# Tuning an antibody against a bacterial dehydratase

The starting design was an antibody Fv modelled against the strands and a neighboring loop of a bacterial 3-hydroxyacyl-[acyl-carrier-protein] dehydratase. All structures and effects described here were computed, not measured by experiment.

Target sequence: MEAILPHRDPFVLIDEVLELEPGRHVLARKTVRQDEWYLAGHFPGRPVMPGVLIVEAMAQTGAIAVLAEEENRGRLAFFAGIDDCRFKRVVEPGDELELACSLERVRGPIGRGRATAKVRGSLVARGLLTFAVER

Starting design: VH: EVQLVQSGAEVKKPGESLKISCKGSGYTFTDGYIGWVRQMPGKGLEWMGMINPFSSEAYYSEKFKVQVTISADKSISTAYLQWSSLKASDTAMYYCARSDYFDPGYYSYWGQGTLVTVSS VL: DIVMTQTPLSLSVTPGQPASISCRSSQSGGPYYLETDAHWYLQKPGQSPQLLIYENSNRASGVPDRFSGSGSGTDFTLKISRVEAEDVGVYYCMQDFLGSLTFGQGTKVEIK

Predicted structure:
Amino acid sequence: MEAILPHRDPFVLIDEVLELEPGRHVLARKTVRQDEWYLAGHFPGRPVMPGVLIVEAMAQTGAIAVLAEEENRGRLAFFAGIDDCRFKRVVEPGDELELACSLERVRGPIGRGRATAKVRGSLVARGLLTFAVER
Amino acid sequence: EVQLVQSGAEVKKPGESLKISCKGSGYTFTDGYIGWVRQMPGKGLEWMGMINPFSSEAYYSEKFKVQVTISADKSISTAYLQWSSLKASDTAMYYCARSDYFDPGYYSYWGQGTLVTVSS
Amino acid sequence: DIVMTQTPLSLSVTPGQPASISCRSSQSGGPYYLETDAHWYLQKPGQSPQLLIYENSNRASGVPDRFSGSGSGTDFTLKISRVEAEDVGVYYCMQDFLGSLTFGQGTKVEIK
Repeated sequence: MEAILPHRDPFVLIDEVLELEPGRHVLARKTVRQDEWYLAGHFPGRPVMPGVLIVEAMAQTGAIAVLAEEENRGRLAFFAGIDDCRFKRVVEPGDELELACSLERVRGPIGRGRATAKVRGSLVARGLLTFAVER
Repeated sequence: EVQLVQSGAEVKKPGESLKISCKGSGYTFTDGYIGWVRQMPGKGLEWMGMINPFSSEAYYSEKFKVQVTISADKSISTAYLQWSSLKASDTAMYYCARSDYFDPGYYSYWGQGTLVTVSS
Repeated sequence: DIVMTQTPLSLSVTPGQPASISCRSSQSGGPYYLETDAHWYLQKPGQSPQLLIYENSNRASGVPDRFSGSGSGTDFTLKISRVEAEDVGVYYCMQDFLGSLTFGQGTKVEIK
């Protein structure tokens, strides 16, 4: 994972890659721990994972598939867009996120993929993510 | 095209074991969950459980979690529903169905069904 | 225990007339769900179930536009604007609730 994904502690939001087909799709996993840094303030007495960080976890997952391609190895991927994003369910401490991204092949430095986050097979979030790979 | 092909009808006696199969084709087998649905004669649909074929993790309805075992063999793109000891009340039609891992959690493709008859 | 209750359990419809099927969940999503979804299936006589509507209102591929869905919270509705002979069968709503999927008891639709 670290050989491909440039993110490091404290901003790594995925625990392991379960399946990877470079440039095509990826499946990853994240357990939301009780001691995650963002839970103390979101919200006191009602800890839930912020929706934007669920999207970030989906994006880090998708970035692995983009950056795993030989031509993109060692580069950075930036968010270029988030479309059709919906949040179905709150994510709480103890939840295990199943993160998936299916990429469309795009020409040049732009990647686009359908991303989902699920808990025990139930959809918690989805979106269409656009990545820009730094030259 | 996505297809789910189930094993043939079974006639069994109470107490016998049984393992029925659901073979997927036309897609990457590990890109979707396989669910099992029971339909007793003249009755509605009942969700039994599902499996993630990549991880082999199975999730069960509370009603069925001690009655059946759900498994998969990804090397041959096949999911299984298994009983260790059949009862007459297990007489039913059993469907497998597929939910795309990258889409919302609903079943878009269904097998043809396997009729299981358990009688003495 | 989550129960999906369909109303009516049986419909007898003159061809060309509208039909409406209601589905009610015994539980709201409570504090856990931000959106609630129901999916609808048709099982024609002697066939496997087929997906009609997903996420309340989206038609599955190949489903005619005379089928429409709506709803939120605990109440969901499937409508057929003009029932045709090929629409006969049993209609099921389904909801995923915390990883457990539950079907309604079914609504049988017949032609008069």

The prefixes H: and L: mark the antibody's heavy and light chains, and unprefixed residues belong to the target. Numbering is sequential along each chain.

In the heavy chain, H:F54 rested on E19 and L27, while CDR-H3 met A100, R114, K118 and L123. In the light chain, CDR-L1 followed the target loop from F87 to V90, and the acidic L:E35, L:D37 and L:E55 all formed salt bridges with K88. Each mutant was built on, and compared with, the best design so far, called the template.

## The K88 loop and CDR-H2

For H:D100->Q/L:L34->W, the predicted effect on binding was strongly unfavorable. H:D100 had no stable contact, but L:L34 had nestled against F87 through V90 and paired its backbone with that of K88. Tryptophan may have been too bulky there, although the mutant could not be placed reliably enough to tell.

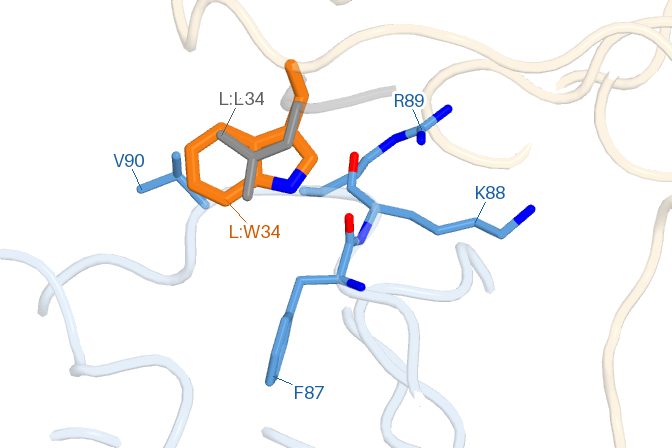
L:L34->W beside F87, K88, R89 and V90, with the old side chain gray, the new one orange and target residues blue. The close-ups each come from a single predicted structure, whose polar contacts are dashed; a bond that most other predictions lack is treated as absent in the text.

In the H:N52->Y mutant, the modelled interaction was greatly strengthened. This CDR-H2 asparagine had lacked a lasting partner, whereas tyrosine lay against E98. H:Y101 also gained hydrogen bonds to the backbones of S102 and R114. The larger ring probably filled a gap and helped seat the heavy chain. This mutant became the template.

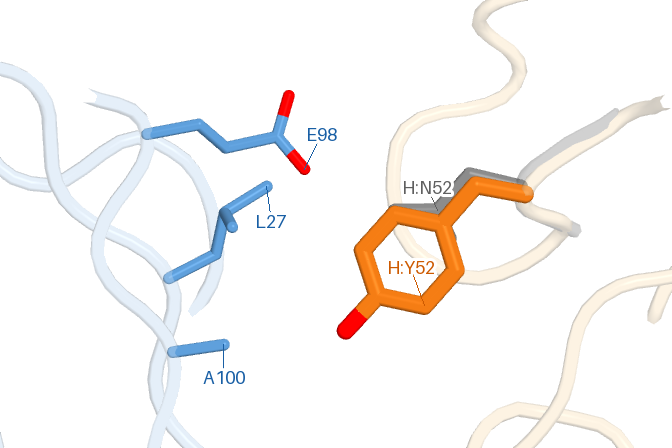
H:N52->Y near L27, E98 and A100, with the earlier binder overlaid on the new pose.

## CDR-H3 and CDR-L3

I read H:D103->E/L:G99->Q as a predicted loss for binding. The longer acid in CDR-H3 kept the salt bridge to R126, and the glutamine in CDR-L3 added contact with R120 and a hydrogen bond from its backbone to S122. These contacts did not explain the decline.

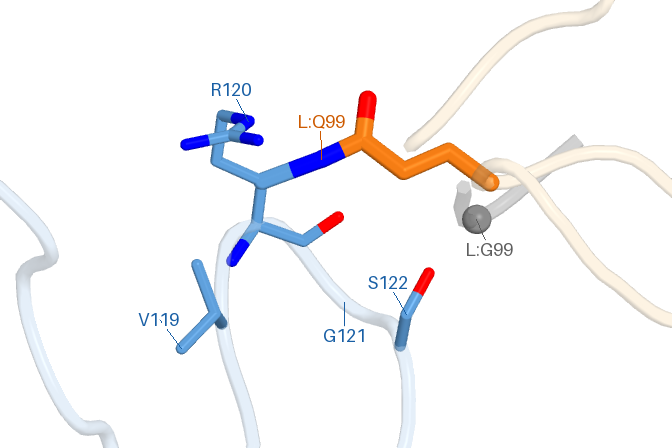
L:G99->Q beside V119, R120, G121 and S122.

Mutant H:D31->S/H:Y101->F/L:E55->I/L:G99->P was predicted to be affinity-lowering. Serine dropped the hydrogen bonds from CDR-H1 to H25 and S102. Phenylalanine kept the ring's packing but lacked the hydroxyl that had reached the target backbone. Isoleucine gave up a salt bridge to K88, and proline found no partner. The lost polar contacts plausibly added up, though no single substitution could be blamed.

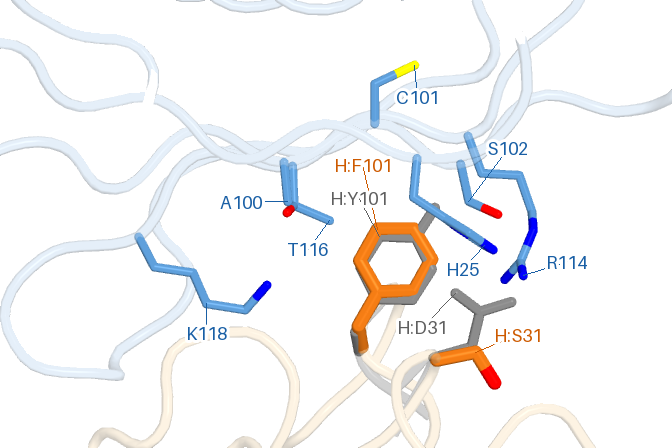
H:Y101->F and H:D31->S among H25, A100, S102, R114 and T116.

## The strands around L27 and R114

The computed effect of H:F54->L on binding was strongly unfavorable. Phenylalanine had covered E19, H25, V26 and L27, while leucine reached only E19 and L27, and H:D31 lost its hydrogen bond to H25. This surface seemed to need the breadth of a ring, beyond simple hydrophobicity.

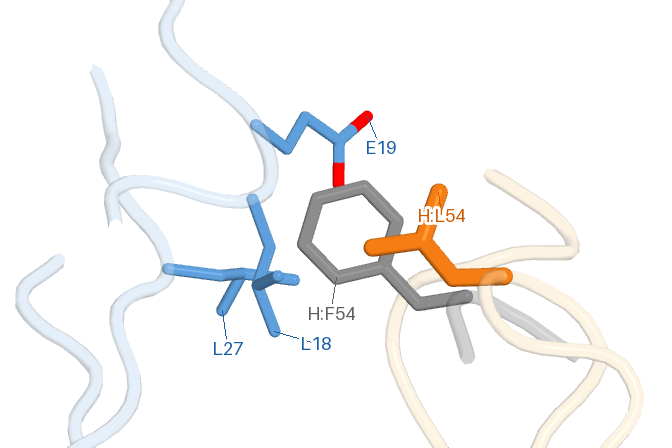
H:F54->L near L18, E19 and L27, with the earlier binder overlaid on the new pose.

With H:Y52->E, the predicted interaction was greatly weakened. The contact with E98 vanished, and H:F54 slipped off V26. Glutamate both removed the ring and brought a negative charge toward an acidic target residue, and either may have mattered.

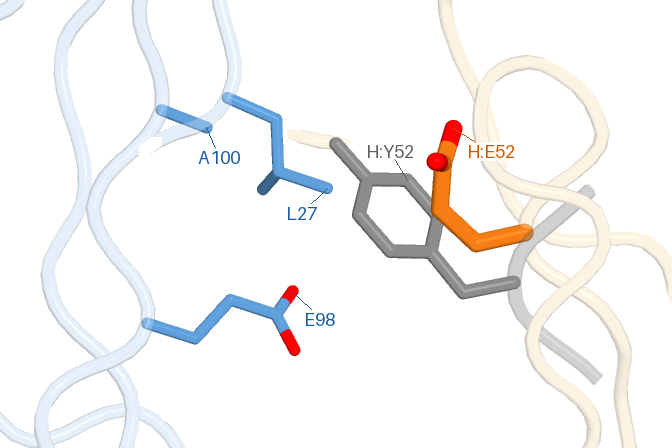
H:Y52->E near L27, E98 and A100.

As I saw it, H:D31->E/H:Y101->D was a predicted gain for binding. H:E31 exchanged hydrogen bonds to H25 and S102 for packing against S102 and a salt bridge to R114. H:D101 surrendered the tyrosine's side-chain contacts but also paired with R114, keeping its own backbone bond to K118. Complementing the arginine's charge apparently outweighed the losses. Both substitutions entered the template.

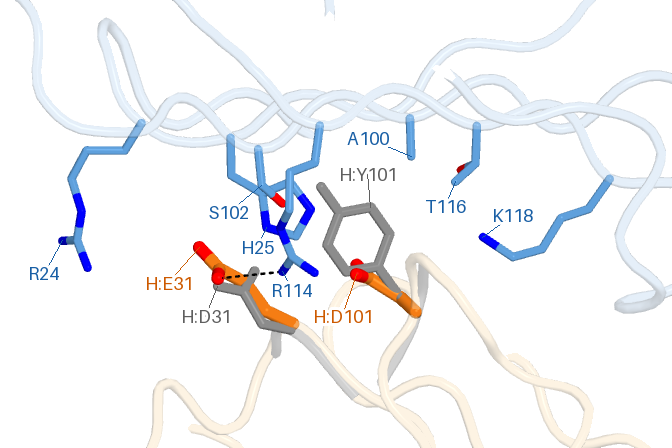
H:Y101->D and H:D31->E among H25, S102, R114 and K118.

Mutant H:Y52->D/H:F54->L/L:A38->V/L:F97->Y was computed to lower affinity sharply. H:Y52, which by now touched L27 and hydrogen-bonded to H25, gave way to an acid close to E98. Leucine again shrank the footprint of H:F54. Neither light-chain position engaged the target before or after, so the missing CDR-H2 rings were the likelier cause.

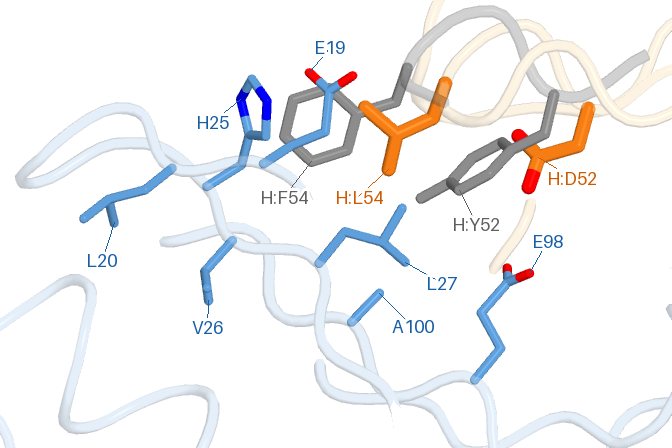
H:F54->L and H:Y52->D near E19, H25, V26, L27 and E98.

## The light chain around K88 and S122

For L:E55->A/L:G99->L, the modelled effect on binding was strongly unfavorable. Alanine erased the salt bridge from CDR-L2 to K88. Leucine pressed against R120 and S122, which glycine had only grazed, and H:Y52 lost contact with L27. The missing charge, the loss of glycine's flexibility, or both could have been responsible.

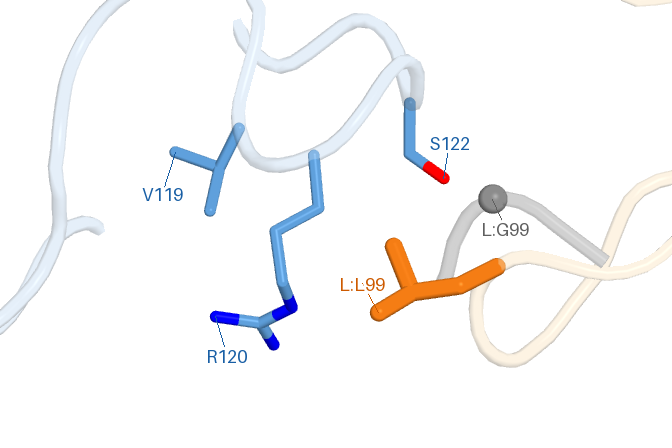
L:G99->L beside V119, R120 and S122.

In the H:D100->N/L:Y33->F/L:E35->Q/L:D96->G mutant, the computed interaction was much weaker. Asparagine lost the salt bridge that H:D100 now made to R114, and the one from H:D101 went too. L:Q35 hydrogen-bonded to K88 in place of salt bridges to R86 and K88. L:F33 stayed on R89 without bonding to S122, and glycine removed a faint touch on that serine. Deleting three acids probably suited this basic surface poorly.

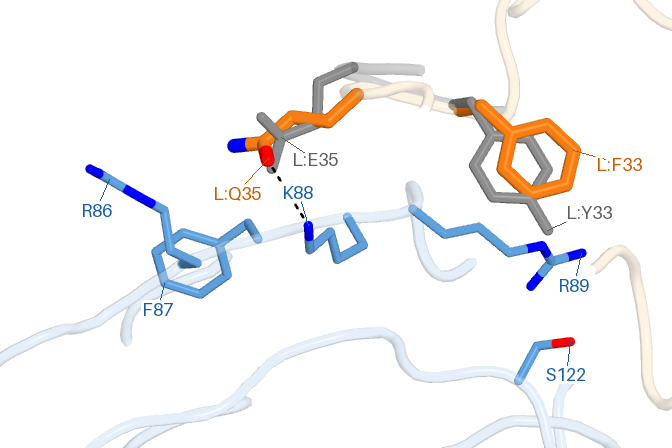
L:E35->Q and L:Y33->F near R86, K88, R89 and S122.

## The surroundings of R114 and R89

I took H:S55->Y/H:D101->Q/H:F102->A/L:D37->Y as a large predicted loss for binding. In the template, H:D101 and L:D37 paired with R114 and K88 respectively, H:F102 spread over R114, T116 and R126 through L128, and H:S55 skimmed E19 and L27. No trustworthy pose emerged, so the removal of two acids and a broad ring remained only a plausible cause.

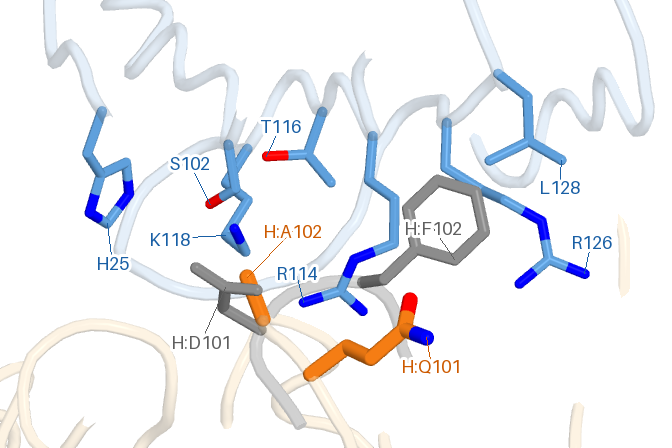
H:F102->A and H:D101->Q near R114, T116, R126 and L128, with the mutant overlaid on the template's pose.

Mutant L:Y33->R/L:F97->D was predicted to be affinity-preserving. Tyrosine had leaned on R89 and bonded to S122, whereas arginine put a like charge beside R89. Meanwhile the new aspartate, at a previously idle position, formed a salt bridge with R89. The effects may have cancelled, and neither substitution was kept.

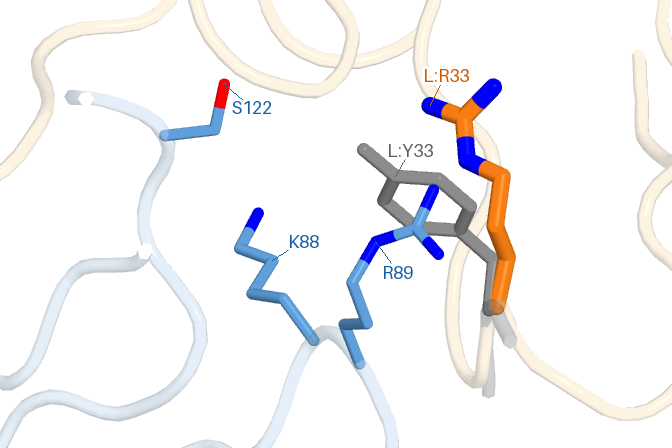
L:Y33->R beside K88, R89 and S122.

The expected effect of H:E31->D/H:Y52->N/H:D101->F/L:N56->D on binding was strongly unfavorable. H:D31 returned to H25 and H:F101 settled on A100 and T116, so both positions abandoned their salt bridges to R114. Asparagine lost the tyrosine's bond to H25 and scarcely reached L27, while light-chain position 56 stayed out of contact. Undoing the earlier gains likely explained the drop.

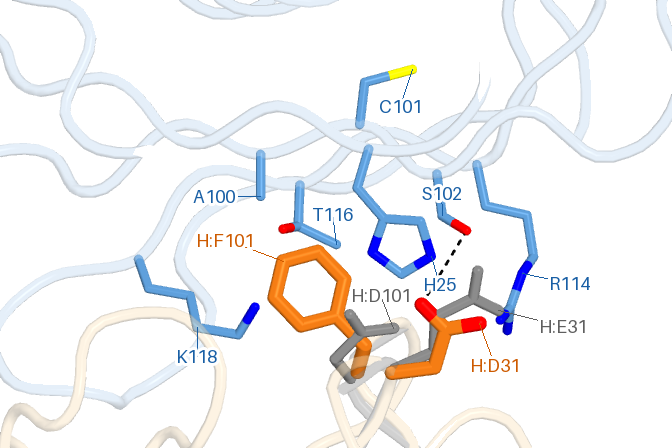
H:D101->F and H:E31->D among H25, A100, S102, R114 and T116.

With H:S55->M/H:D101->G, the modelled interaction was greatly weakened. Methionine lay against L18 and L27, a fuller contact than serine had made. Glycine kept the backbone bond to K118 but could not pair with R114, and H:E31 lost its salt bridge as well. This again pointed to R114, without clearing the methionine.

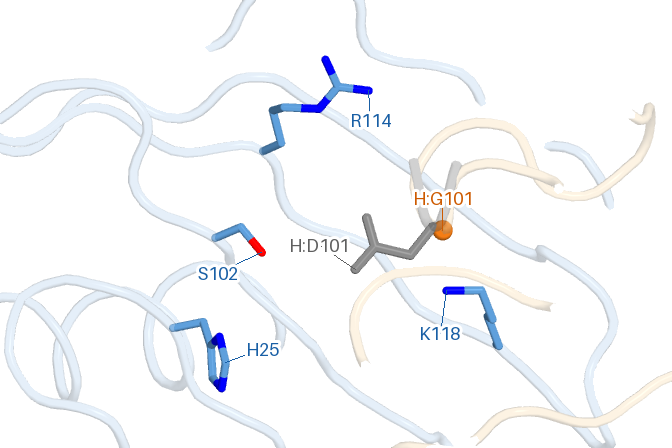
H:D101->G near H25, S102, R114 and K118.

To my eye, H:E57->T/L:Y32->R/L:D96->E/L:L98->D was a predicted gain for binding. L:R32 kept the backbone pairing with V90 and added salt bridges to E92 and D95, despite lying near R89 and R120. L:D98 paired with those two arginines, which leucine had only brushed, perhaps easing the repulsion. L:E96 turned a marginal contact with S122 into a hydrogen bond, and heavy-chain position 57 had no firm contact either way. All four entered the template, their separate contributions unresolved.

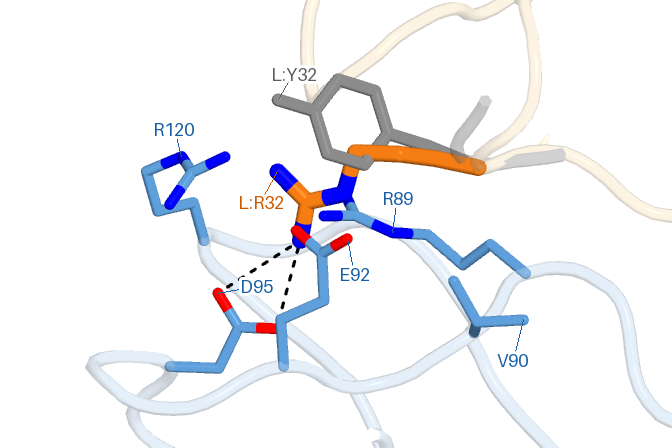
L:Y32->R among R89, V90, E92, D95 and R120.

## CDR-H2 beside L27

Mutant H:Y52->H was computed to be affinity-lowering. The smaller, more polar ring lost contact with L27. Elsewhere, H:D101 switched its salt bridge from R114 to K118 and lost its backbone bond, while L:E35 lost its salt bridge to K88. Aromatic character alone seemed insufficient without tyrosine's reach.

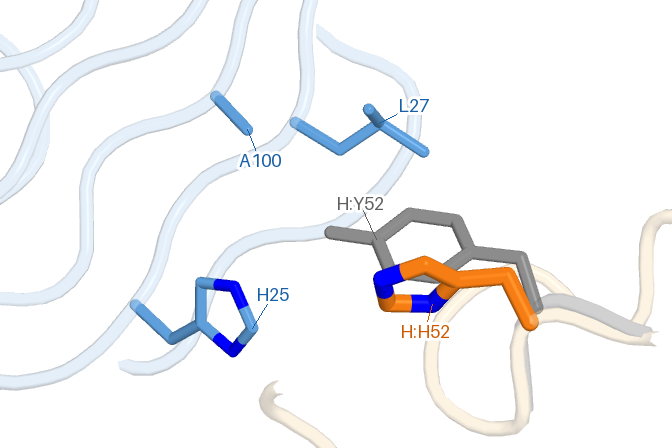
H:Y52->H near H25, L27 and A100.

## The whole interface

The best design carried H:D31->E/H:N52->Y/H:E57->T/H:Y101->D/L:Y32->R/L:D96->E/L:L98->D. Its interface was modelled with confidence, and its predicted binding was far better than that of the start.

Final design: VH: EVQLVQSGAEVKKPGESLKISCKGSGYTFTEGYIGWVRQMPGKGLEWMGMIYPFSSTAYYSEKFKVQVTISADKSISTAYLQWSSLKASDTAMYYCARSDDFDPGYYSYWGQGTLVTVSS VL: DIVMTQTPLSLSVTPGQPASISCRSSQSGGPRYLETDAHWYLQKPGQSPQLLIYENSNRASGVPDRFSGSGSGTDFTLKISRVEAEDVGVYYCMQEFDGSLTFGQGTKVEIK

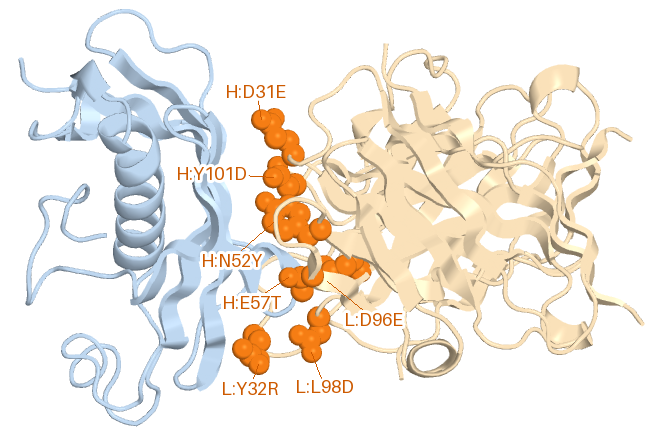
The final complex, with the target pale blue, the binder pale orange and side chains that differ from the start as orange spheres.

The predictions favored large aromatic rings over the strand bearing H25 and L27, and single substitutions supported H:Y52 and H:F54 directly. Combined substitutions suggested matching the target's basic residues with acids: H:E31, H:D100 and H:D101 at R114, L:E35 and L:D37 at K88, and L:D98 at R89 and R120. The favored design also set L:R32 against acidic E92 and D95, reached S122 with L:E96, and retained the hydrophobic packing of H:F102 and L:L34.

The changes to avoid, by these predictions, were smaller or acidic replacements for the CDR-H2 rings and combinations that stripped acids from around R114 or K88. L:G99 also seemed best left as glycine, although it was never changed alone.